Interviewer: The target is Chromosomal replication initiator DnaA C-terminal domain-containing protein, from Flavobacteriaceae.

Target sequence: MKKLIITTISELLGFDGNEIFLKSRKQKYVFARQMSFYYLRNELFWTQIKIGELFDVDHATVIFGIKSFKTRLEIYNEDKIIYLKFKAVLKHGKIDEKELLSAFIIKNKRYLSENLKNYLTAAL

Starting nanobody, numbered sequentially: QVQLVESGGGLVQAGGSLRLSCAASGISVSNFPMAWYRQDPGKQRALVARIYLAGATKYDDSVKGRFTISRDNAKNTVHLQMNSLKPEDTAVYYCNANSRVRELDYWGQGTQVTVSS

Modelled complex:
Amino acid sequence: MKKLIITTISELLGFDGNEIFLKSRKQKYVFARQMSFYYLRNELFWTQIKIGELFDVDHATVIFGIKSFKTRLEIYNEDKIIYLKFKAVLKHGKIDEKELLSAFIIKNKRYLSENLKNYLTAAL
Amino acid sequence: QVQLVESGGGLVQAGGSLRLSCAASGISVSNFPMAWYRQDPGKQRALVARIYLAGATKYDDSVKGRFTISRDNAKNTVHLQMNSLKPEDTAVYYCNANSRVRELDYWGQGTQVTVSS
């Protein structure tokens, strides 16, 4: 699990994915670390304690990180797209652009304007 | 069958511009970190620019501010916009698709760029 997360972060975001297992406060590493917490909790149903053991942090840090990342997904469509790509690579080993766009539209249909739909199509 | 085909190379005067294109077939450029490499005679290929799955880019220091990598998922192409060209930019340029997650590494045949002083 750890190696797959590291490699996926590196290919997705373009930095050394090992950095998310260090205690850095740089925003890009915080984002990717919290994204990983959210995935492990919501897609693989890991306990917050188990996630904390993987990242060598207490479960309170994991709880805060999951809440913070969920808030980012609710506010920032760009972060939502990044998370959907992260999830697709971890689950399927690849990004299916049509399935990704469809899943995003279904999950967020009440938030989408015509301009936002056009942006997401171009980003995919 | 995977194929990467570079185009847009040629001869240009110093200070000029070129736009390299990489057309992919058999893979989707959206599924790979895509890169441009250069090769000088007798040397190993060196990274010029890379674009990652979520759109982040990285450049060799010698080309920062002059070159721009971009990806067009609809056309399944990757581009290198090369501005303010210098004689030192003369090389064969290669398109690369590499995924460590999938253990795949694909290369084009290269396109020659020659910058005259």
């Amino acid at each position: 699990m750890k190696k797959l997360i590291i490699t996926t972060i590196s290919e997705l975001l373009g930095f050394d994915g090992n950095e998310i297992f260090l205690k850095s406060r740089k925003q890009k590493y915080v984002f990717a670390r919290q994204m990983s917490f959210y995935y492990l909790r919501n897609e693989l149903f890991w306990t917050q304690i188990k996630i904390g053991e993987l990242f060598d942090v207490d479960h309170a840090t994991v709880i805060f990180g999951i809440k913070s990342f969920k808030t980012r997904l609710e506010i920032y469509n760009e972060d939502k797209i990044i998370y959907l790509k992260f999830k697709a690579v971890l689950k399927h080993g690849k990004i299916d652009e049509k399935e990704l766009l469809s899943a995003f539209i279904i999950k967020n249909k009440r938030y989408l304007s015509e301009n936002l739909k056009n942006y997401l199509t171009a980003a995919l | 069958q995977v194929q990467l085909v570079e185009s847009g190379g040629g001869l240009v005067q110093a200070g000029g511009s070129l736009r390299l294109s990489c057309a992919a077939s058999g893979i989707s450029v959206s599924n790979f970190p895509m890169a441009w490499y250069r090769q000088d005679p007798g040397k190993q290929r060196a990274l010029v620019a890379r674009i990652y799955l979520a759109g982040a880019t990285k450049y060799d220091d010698s080309v920062k501010g002059r070159f721009t990598i971009s990806r067009d998922n609809a056309k399944n192409t990757v581009h290198l916009q090369m501005n303010s060209l210098k004689p030192e930019d003369t090389a064969v340029y290669y398109c690369n698709a590499n995924s460590r997650v999938r253990e795949l590494d694909y290369w084009g045949q290269g396109t020659q760029v020659t910058v005259s002083s």

Designer: Every structure and binding outcome here is computed rather than measured.

Interviewer: The first round swaps S99->E in the binder's CDR3. What happens?

Designer: Predicted binding is greatly reduced. Serine hydrogen-bonds to target E11, whereas the glutamate variant cannot be placed reliably on the target. Repulsion between neighbouring acids is a plausible cause. The starting design remains the parent, the best so far.

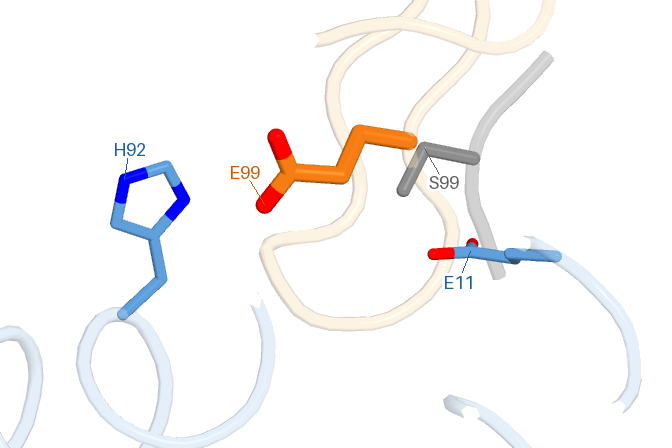
Binder S99->E near target E11 and H92, with the old side chain gray, the new one orange and target residues blue. Throughout, dashed lines are the polar contacts of just the one model drawn; some don't hold up in repeat predictions, and the text doesn't count them.

Interviewer: What about A54->M in CDR2 with R102->S in CDR3?

Designer: The pair is expected to hurt. Methionine keeps alanine's backbone bond and packing with target L12, and also reaches L13, I82 and K85. However, serine only grazes target G93, where arginine rested, and binder L53 stops packing against target E11. Neither swap can be blamed alone.

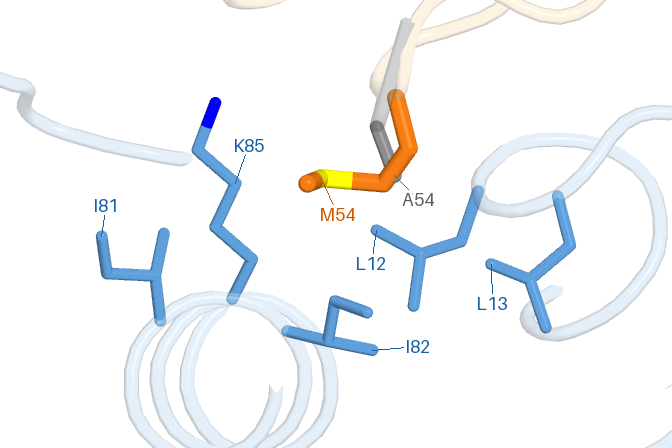
Binder A54->M among target L12, L13, I81, I82 and K85.

Interviewer: And L53->G in CDR2?

Designer: That gives a poorer predicted binder. The backbone bonds to target E11 and K85 survive, but glycine has no side chain to lie against E11 and L12. CDR1 also loses its hydrogen bonds to target I95 and E97, so leucine's bulk may help seat the neighbouring loop.

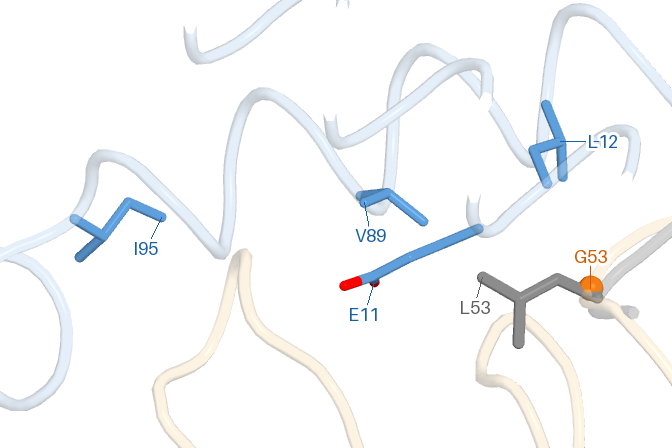
Binder L53->G near target E11, L12, V89 and I95.

Interviewer: How does N31->Y in CDR1 fare with A54->I?

Designer: Predicted binding is reduced. Tyrosine trades asparagine's bond to the target I95 backbone for packing against K85 and A88, while isoleucine adds target L13 and I82. Binder S30 lets go of target E97, and binder L53 loses its backbone bond with target E11. The added contacts apparently fail to repay those losses.

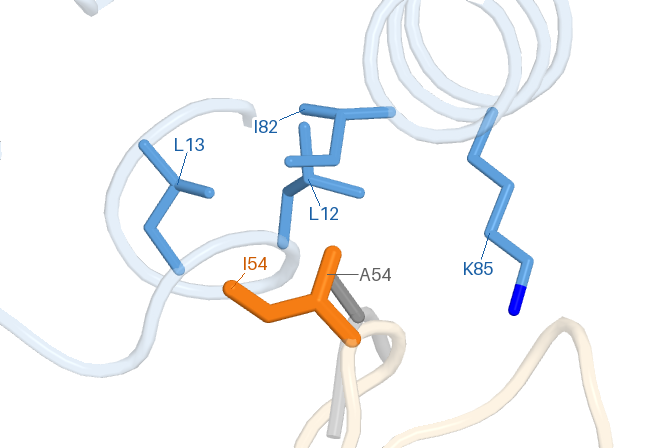
Binder A54->I beside target L12, L13, I82 and K85.

Interviewer: What comes of P33->R in CDR1 with L53->Y?

Designer: They are expected to hurt badly. Both original residues sit against target E11, and the variant has no dependable placement. Two larger side chains may crowd that spot, though their effects cannot be separated.

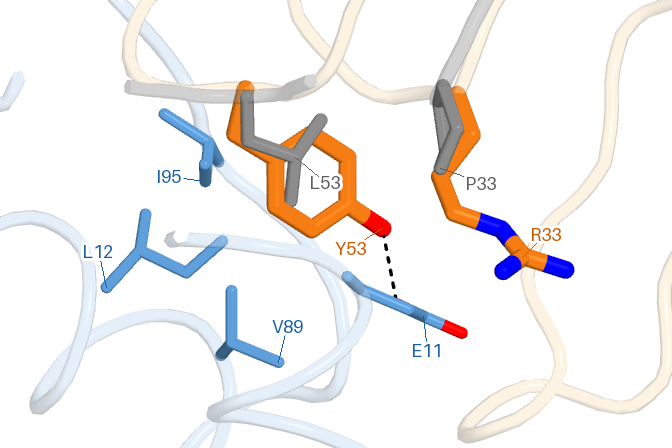
Binder P33->R and L53->Y with target E11, L12, V89 and I95.

Interviewer: What does R100->Y do in CDR3?

Designer: It makes a poorer predicted binder. Tyrosine keeps the backbone bond to target E11 and adds packing against T7, but the nanobody shifts, and CDR1 loses its bonds to target E97 and I95. The local gain seems to carry a cost elsewhere.

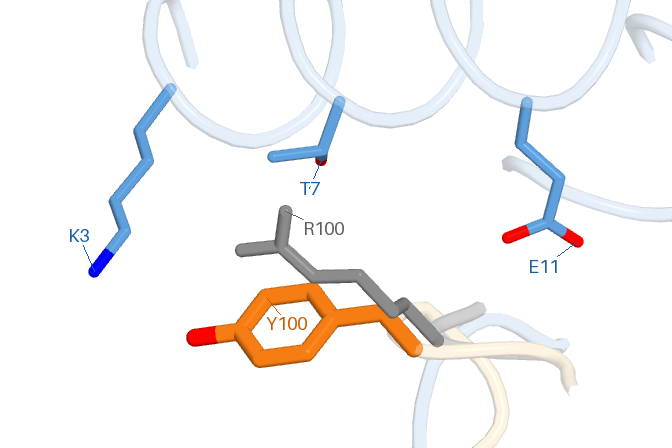
Binder R100->Y near target K3, T7 and E11, with the old binder laid onto the new pose.

Interviewer: And Y52->F in CDR2?

Designer: Predicted binding is essentially unchanged. Either ring lies against target E11 and G14, suggesting that the hydroxyl contributes little. The starting design is still the parent.

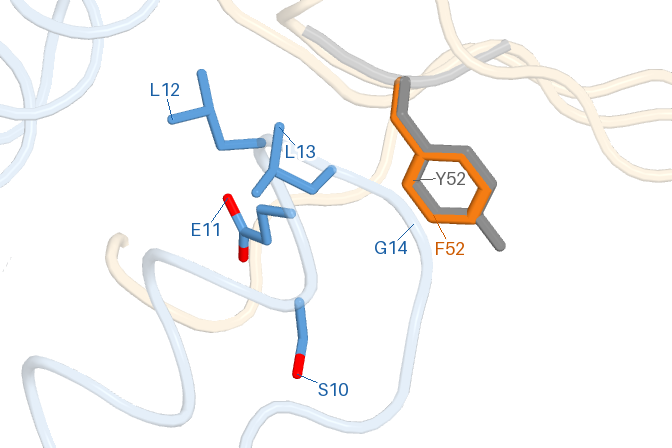
Binder Y52->F beside target S10 through G14.

Interviewer: This round combines N31->K with V101->H in CDR3. How does it compare?

Designer: Predicted binding is reduced. Lysine gives up target I95 and finds no lasting partner, and binder S30 loses target E97. Histidine adds hydrogen bonds to target T7 and the backbones of V89 and G93, yet these do not rescue the pair.

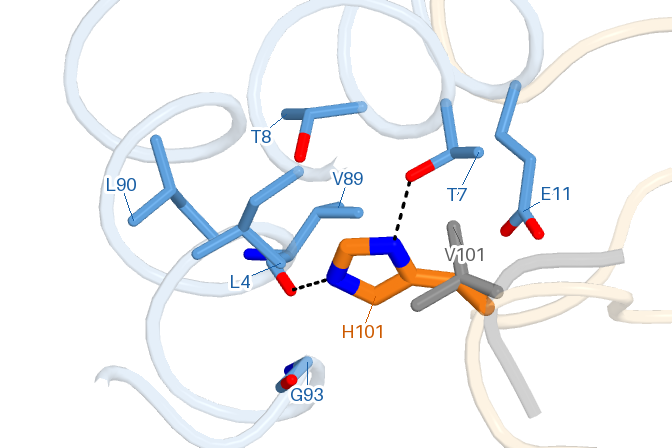
Binder V101->H with target residues including L4, T7, E11, V89 and G93.

Interviewer: What about N31->W with P33->V?

Designer: Predicted binding is improved, and this becomes the parent. Tryptophan gives up the bond to target I95 but spreads across K85, A88, V89, E97 and L101. Valine rests against target E11, as proline did. Burying more nonpolar surface may help, but neither swap earns the credit alone.

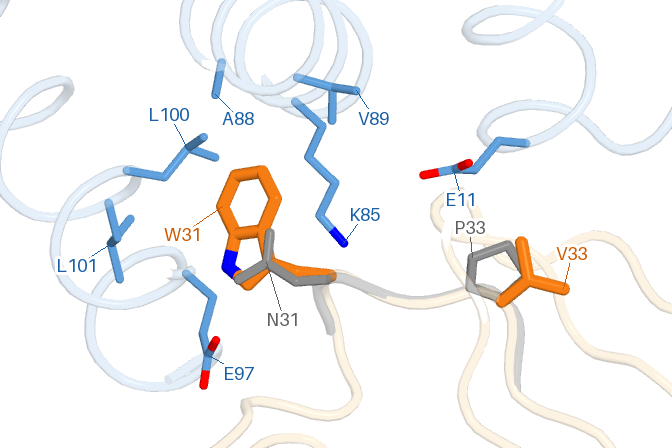
Binder N31->W and P33->V near target E11, K85, A88, V89, E97 and L101, with the old binder laid onto the new pose.

Interviewer: From that parent, what does W31->S do?

Designer: It gives a better predicted binder, so S31 and V33 carry forward. Tryptophan's broad packing disappears, while serine touches target K94 and restores the hydrogen bond to the I95 backbone. A small polar group appears to suit this target loop, offering more than the large ring did nearby.

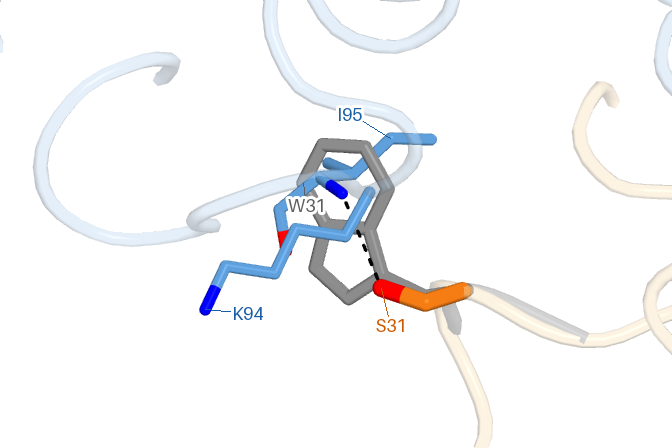
Binder W31->S beside target K94 and I95, with the old binder laid onto the new pose.

Interviewer: How about K58->H in CDR2 with S99->G?

Designer: Predicted binding is sharply reduced. Histidine loses lysine's bond to the target G14 backbone, and the nanobody shifts. Glycine, like serine in this parent, only brushes target E11. The lost bond, a looser CDR3 or both could be responsible.

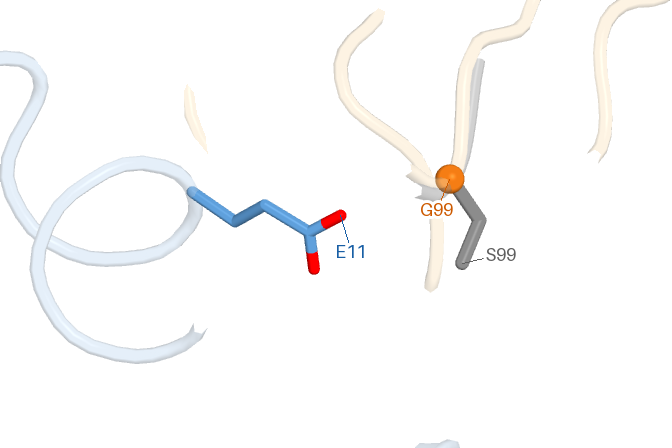
Binder S99->G near target E11.

Interviewer: And S31->D with A56->G in CDR2?

Designer: These are expected to hurt. Aspartate loses serine's hold on target K94 and I95, and glycine loses alanine's faint contact with target L13. Charged aspartate cannot donate a side-chain hydrogen bond, which might matter, but so might the extra flexibility in CDR2.

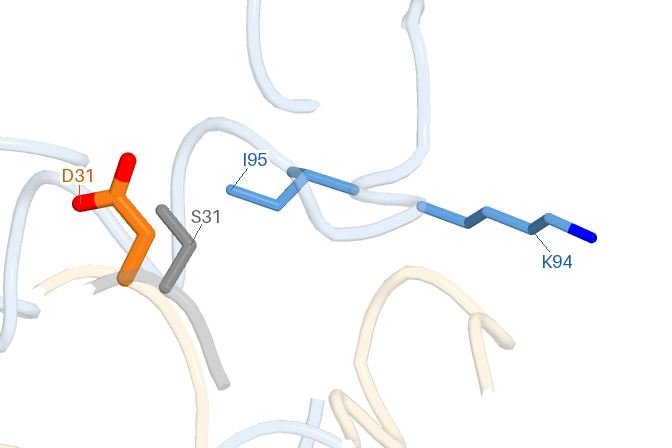
Binder S31->D near target K94 and I95.

Interviewer: What happens with G55->S, also in CDR2?

Designer: It is a much poorer predicted binder. Glycine hardly meets target L12, and serine has no stable contact, while binder S31 loses target K94 and I95. The local contacts explain little; perhaps the turn needs a backbone shape that glycine adopts more easily.

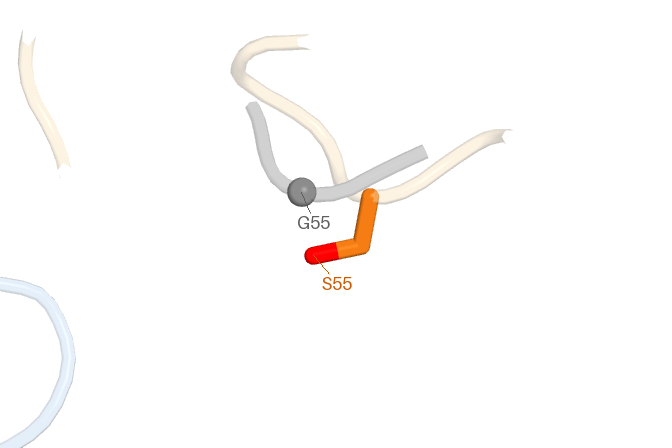
Binder G55->S, with no target residue close enough to draw.

Interviewer: What does V101->H do on its own?

Designer: Predicted binding is about the same, and the parent keeps valine. Valine touches target L4, T7 and V89, whereas histidine touches V89 and G93. This tolerance points toward N31->K as the trouble in the earlier pair, although the parent was different then.

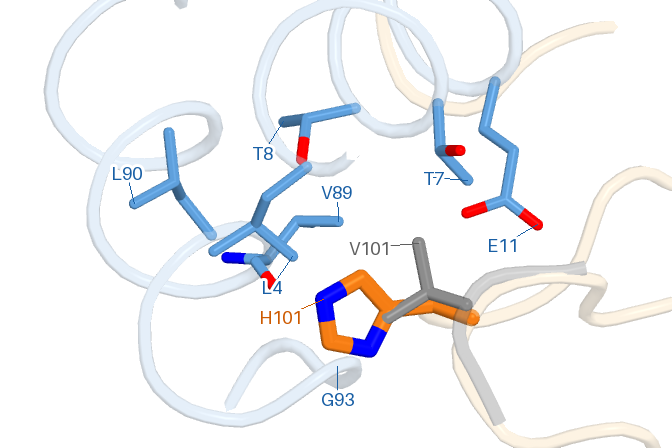
Binder V101->H among target residues including L4, T7, V89 and G93.

Interviewer: And R102->K next door?

Designer: It is expected to hurt greatly. Lysine keeps the positive charge and the packing against target G93, so the local contacts do not explain it. Elsewhere, binder S99 gains a bond to target E11, but binder S31 comes away from target K94 and I95, which may cost more.

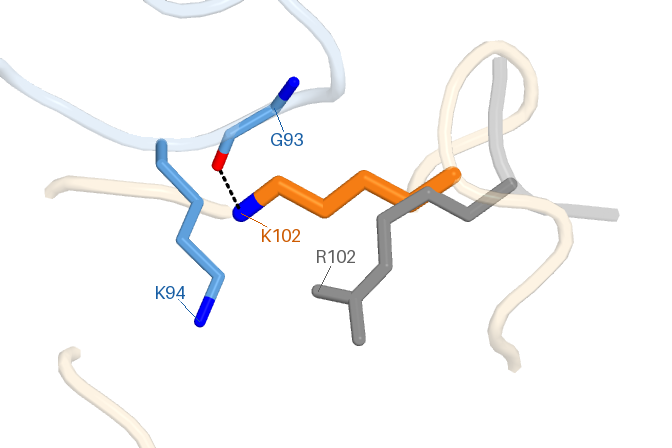
Binder R102->K beside target G93 and K94.

Interviewer: How does S30->N fare in CDR1?

Designer: Predicted binding is much reduced. Serine fits against target E97, while asparagine merely skims K85, I95 and L100. Binder S31 also loses its packing with target K94. The larger amide may not fit where serine does.

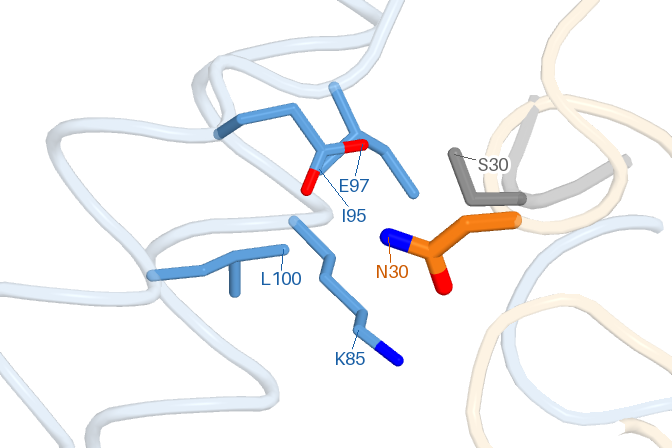
Binder S30->N near target K85, I95, E97 and L100.

Interviewer: What about S99->T?

Designer: That swap is expected to help and joins the parent. Serine was only lightly touching target E11, and threonine hydrogen-bonds to it. Its branched side chain may hold the hydroxyl in a better position to meet the acid.

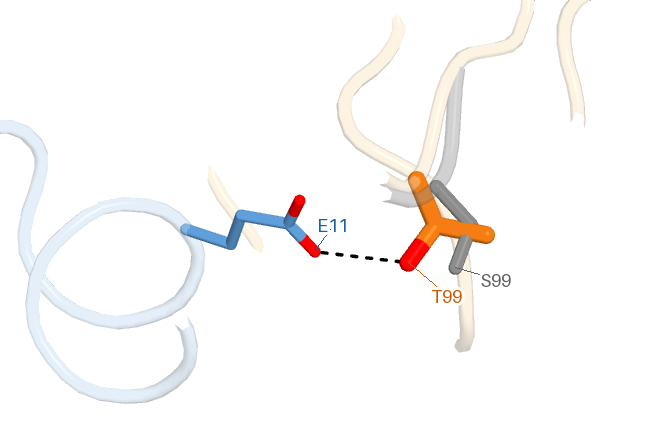
Binder S99->T beside target E11.

Interviewer: And R100->S?

Designer: That makes a far poorer predicted binder, with no trustworthy placement. Arginine bonds to target E11 through its backbone, which serine could also do, so that contact does not explain the loss. Since tyrosine also fares worse here, arginine may support the loop's shape or charge balance.

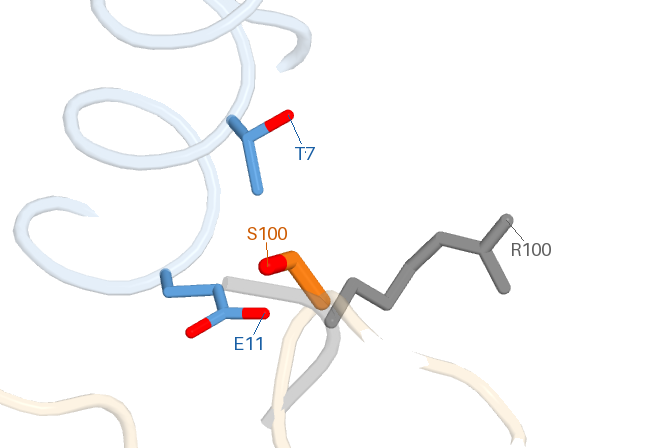
Binder R100->S near target T7 and E11, with the variant laid onto the parent's pose.

Interviewer: Which design comes out best overall?

Designer: The one carrying N31->S, P33->V and S99->T. It is a far better predicted binder than the start, with a confidently modelled interface.

Final sequence: QVQLVESGGGLVQAGGSLRLSCAASGISVSSFVMAWYRQDPGKQRALVARIYLAGATKYDDSVKGRFTISRDNAKNTVHLQMNSLKPEDTAVYYCNANTRVRELDYWGQGTQVTVSS

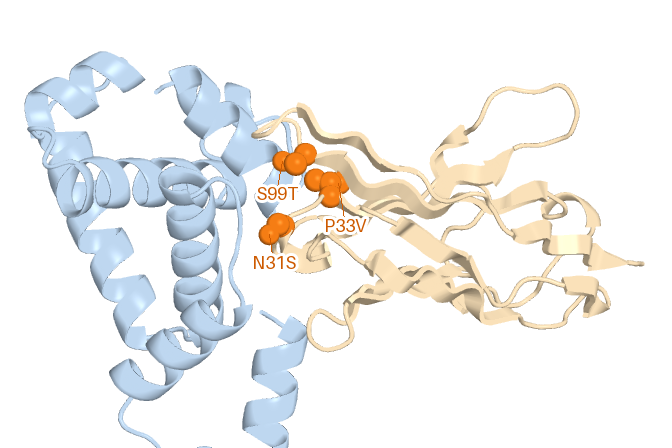
The whole final complex, with the target pale blue, the binder pale orange and side chains that differ from the start as orange spheres.

Interviewer: So what does this target want from a binder?

Designer: The predictions favor surrounding target E11, on its helix, with hydrogen bonds and packing. On the binder, that means a threonine hydroxyl at 99, backbone bonds from L53 and R100, compact valine at 33 and an aromatic ring at 52. Leucine's nonpolar bulk at 53 and the backbone of A54 extend the hold to target L12.

They also favor small hydroxyl side chains at binder 30 and 31, meeting target E97, K94 and the I95 backbone. Many poorer variants lose part of that patch, even through distant swaps. The binder does best keeping glycine at 55 and arginines at 100 and 102, while 101 accepts valine or histidine against target V89.

The predictions disfavor an acid at binder 99, glycine at 53 and asparagine at 30. Charge at 31, extra bulk at 54 and large residues at both 33 and 53 also look unhelpful, though that evidence comes only from paired swaps.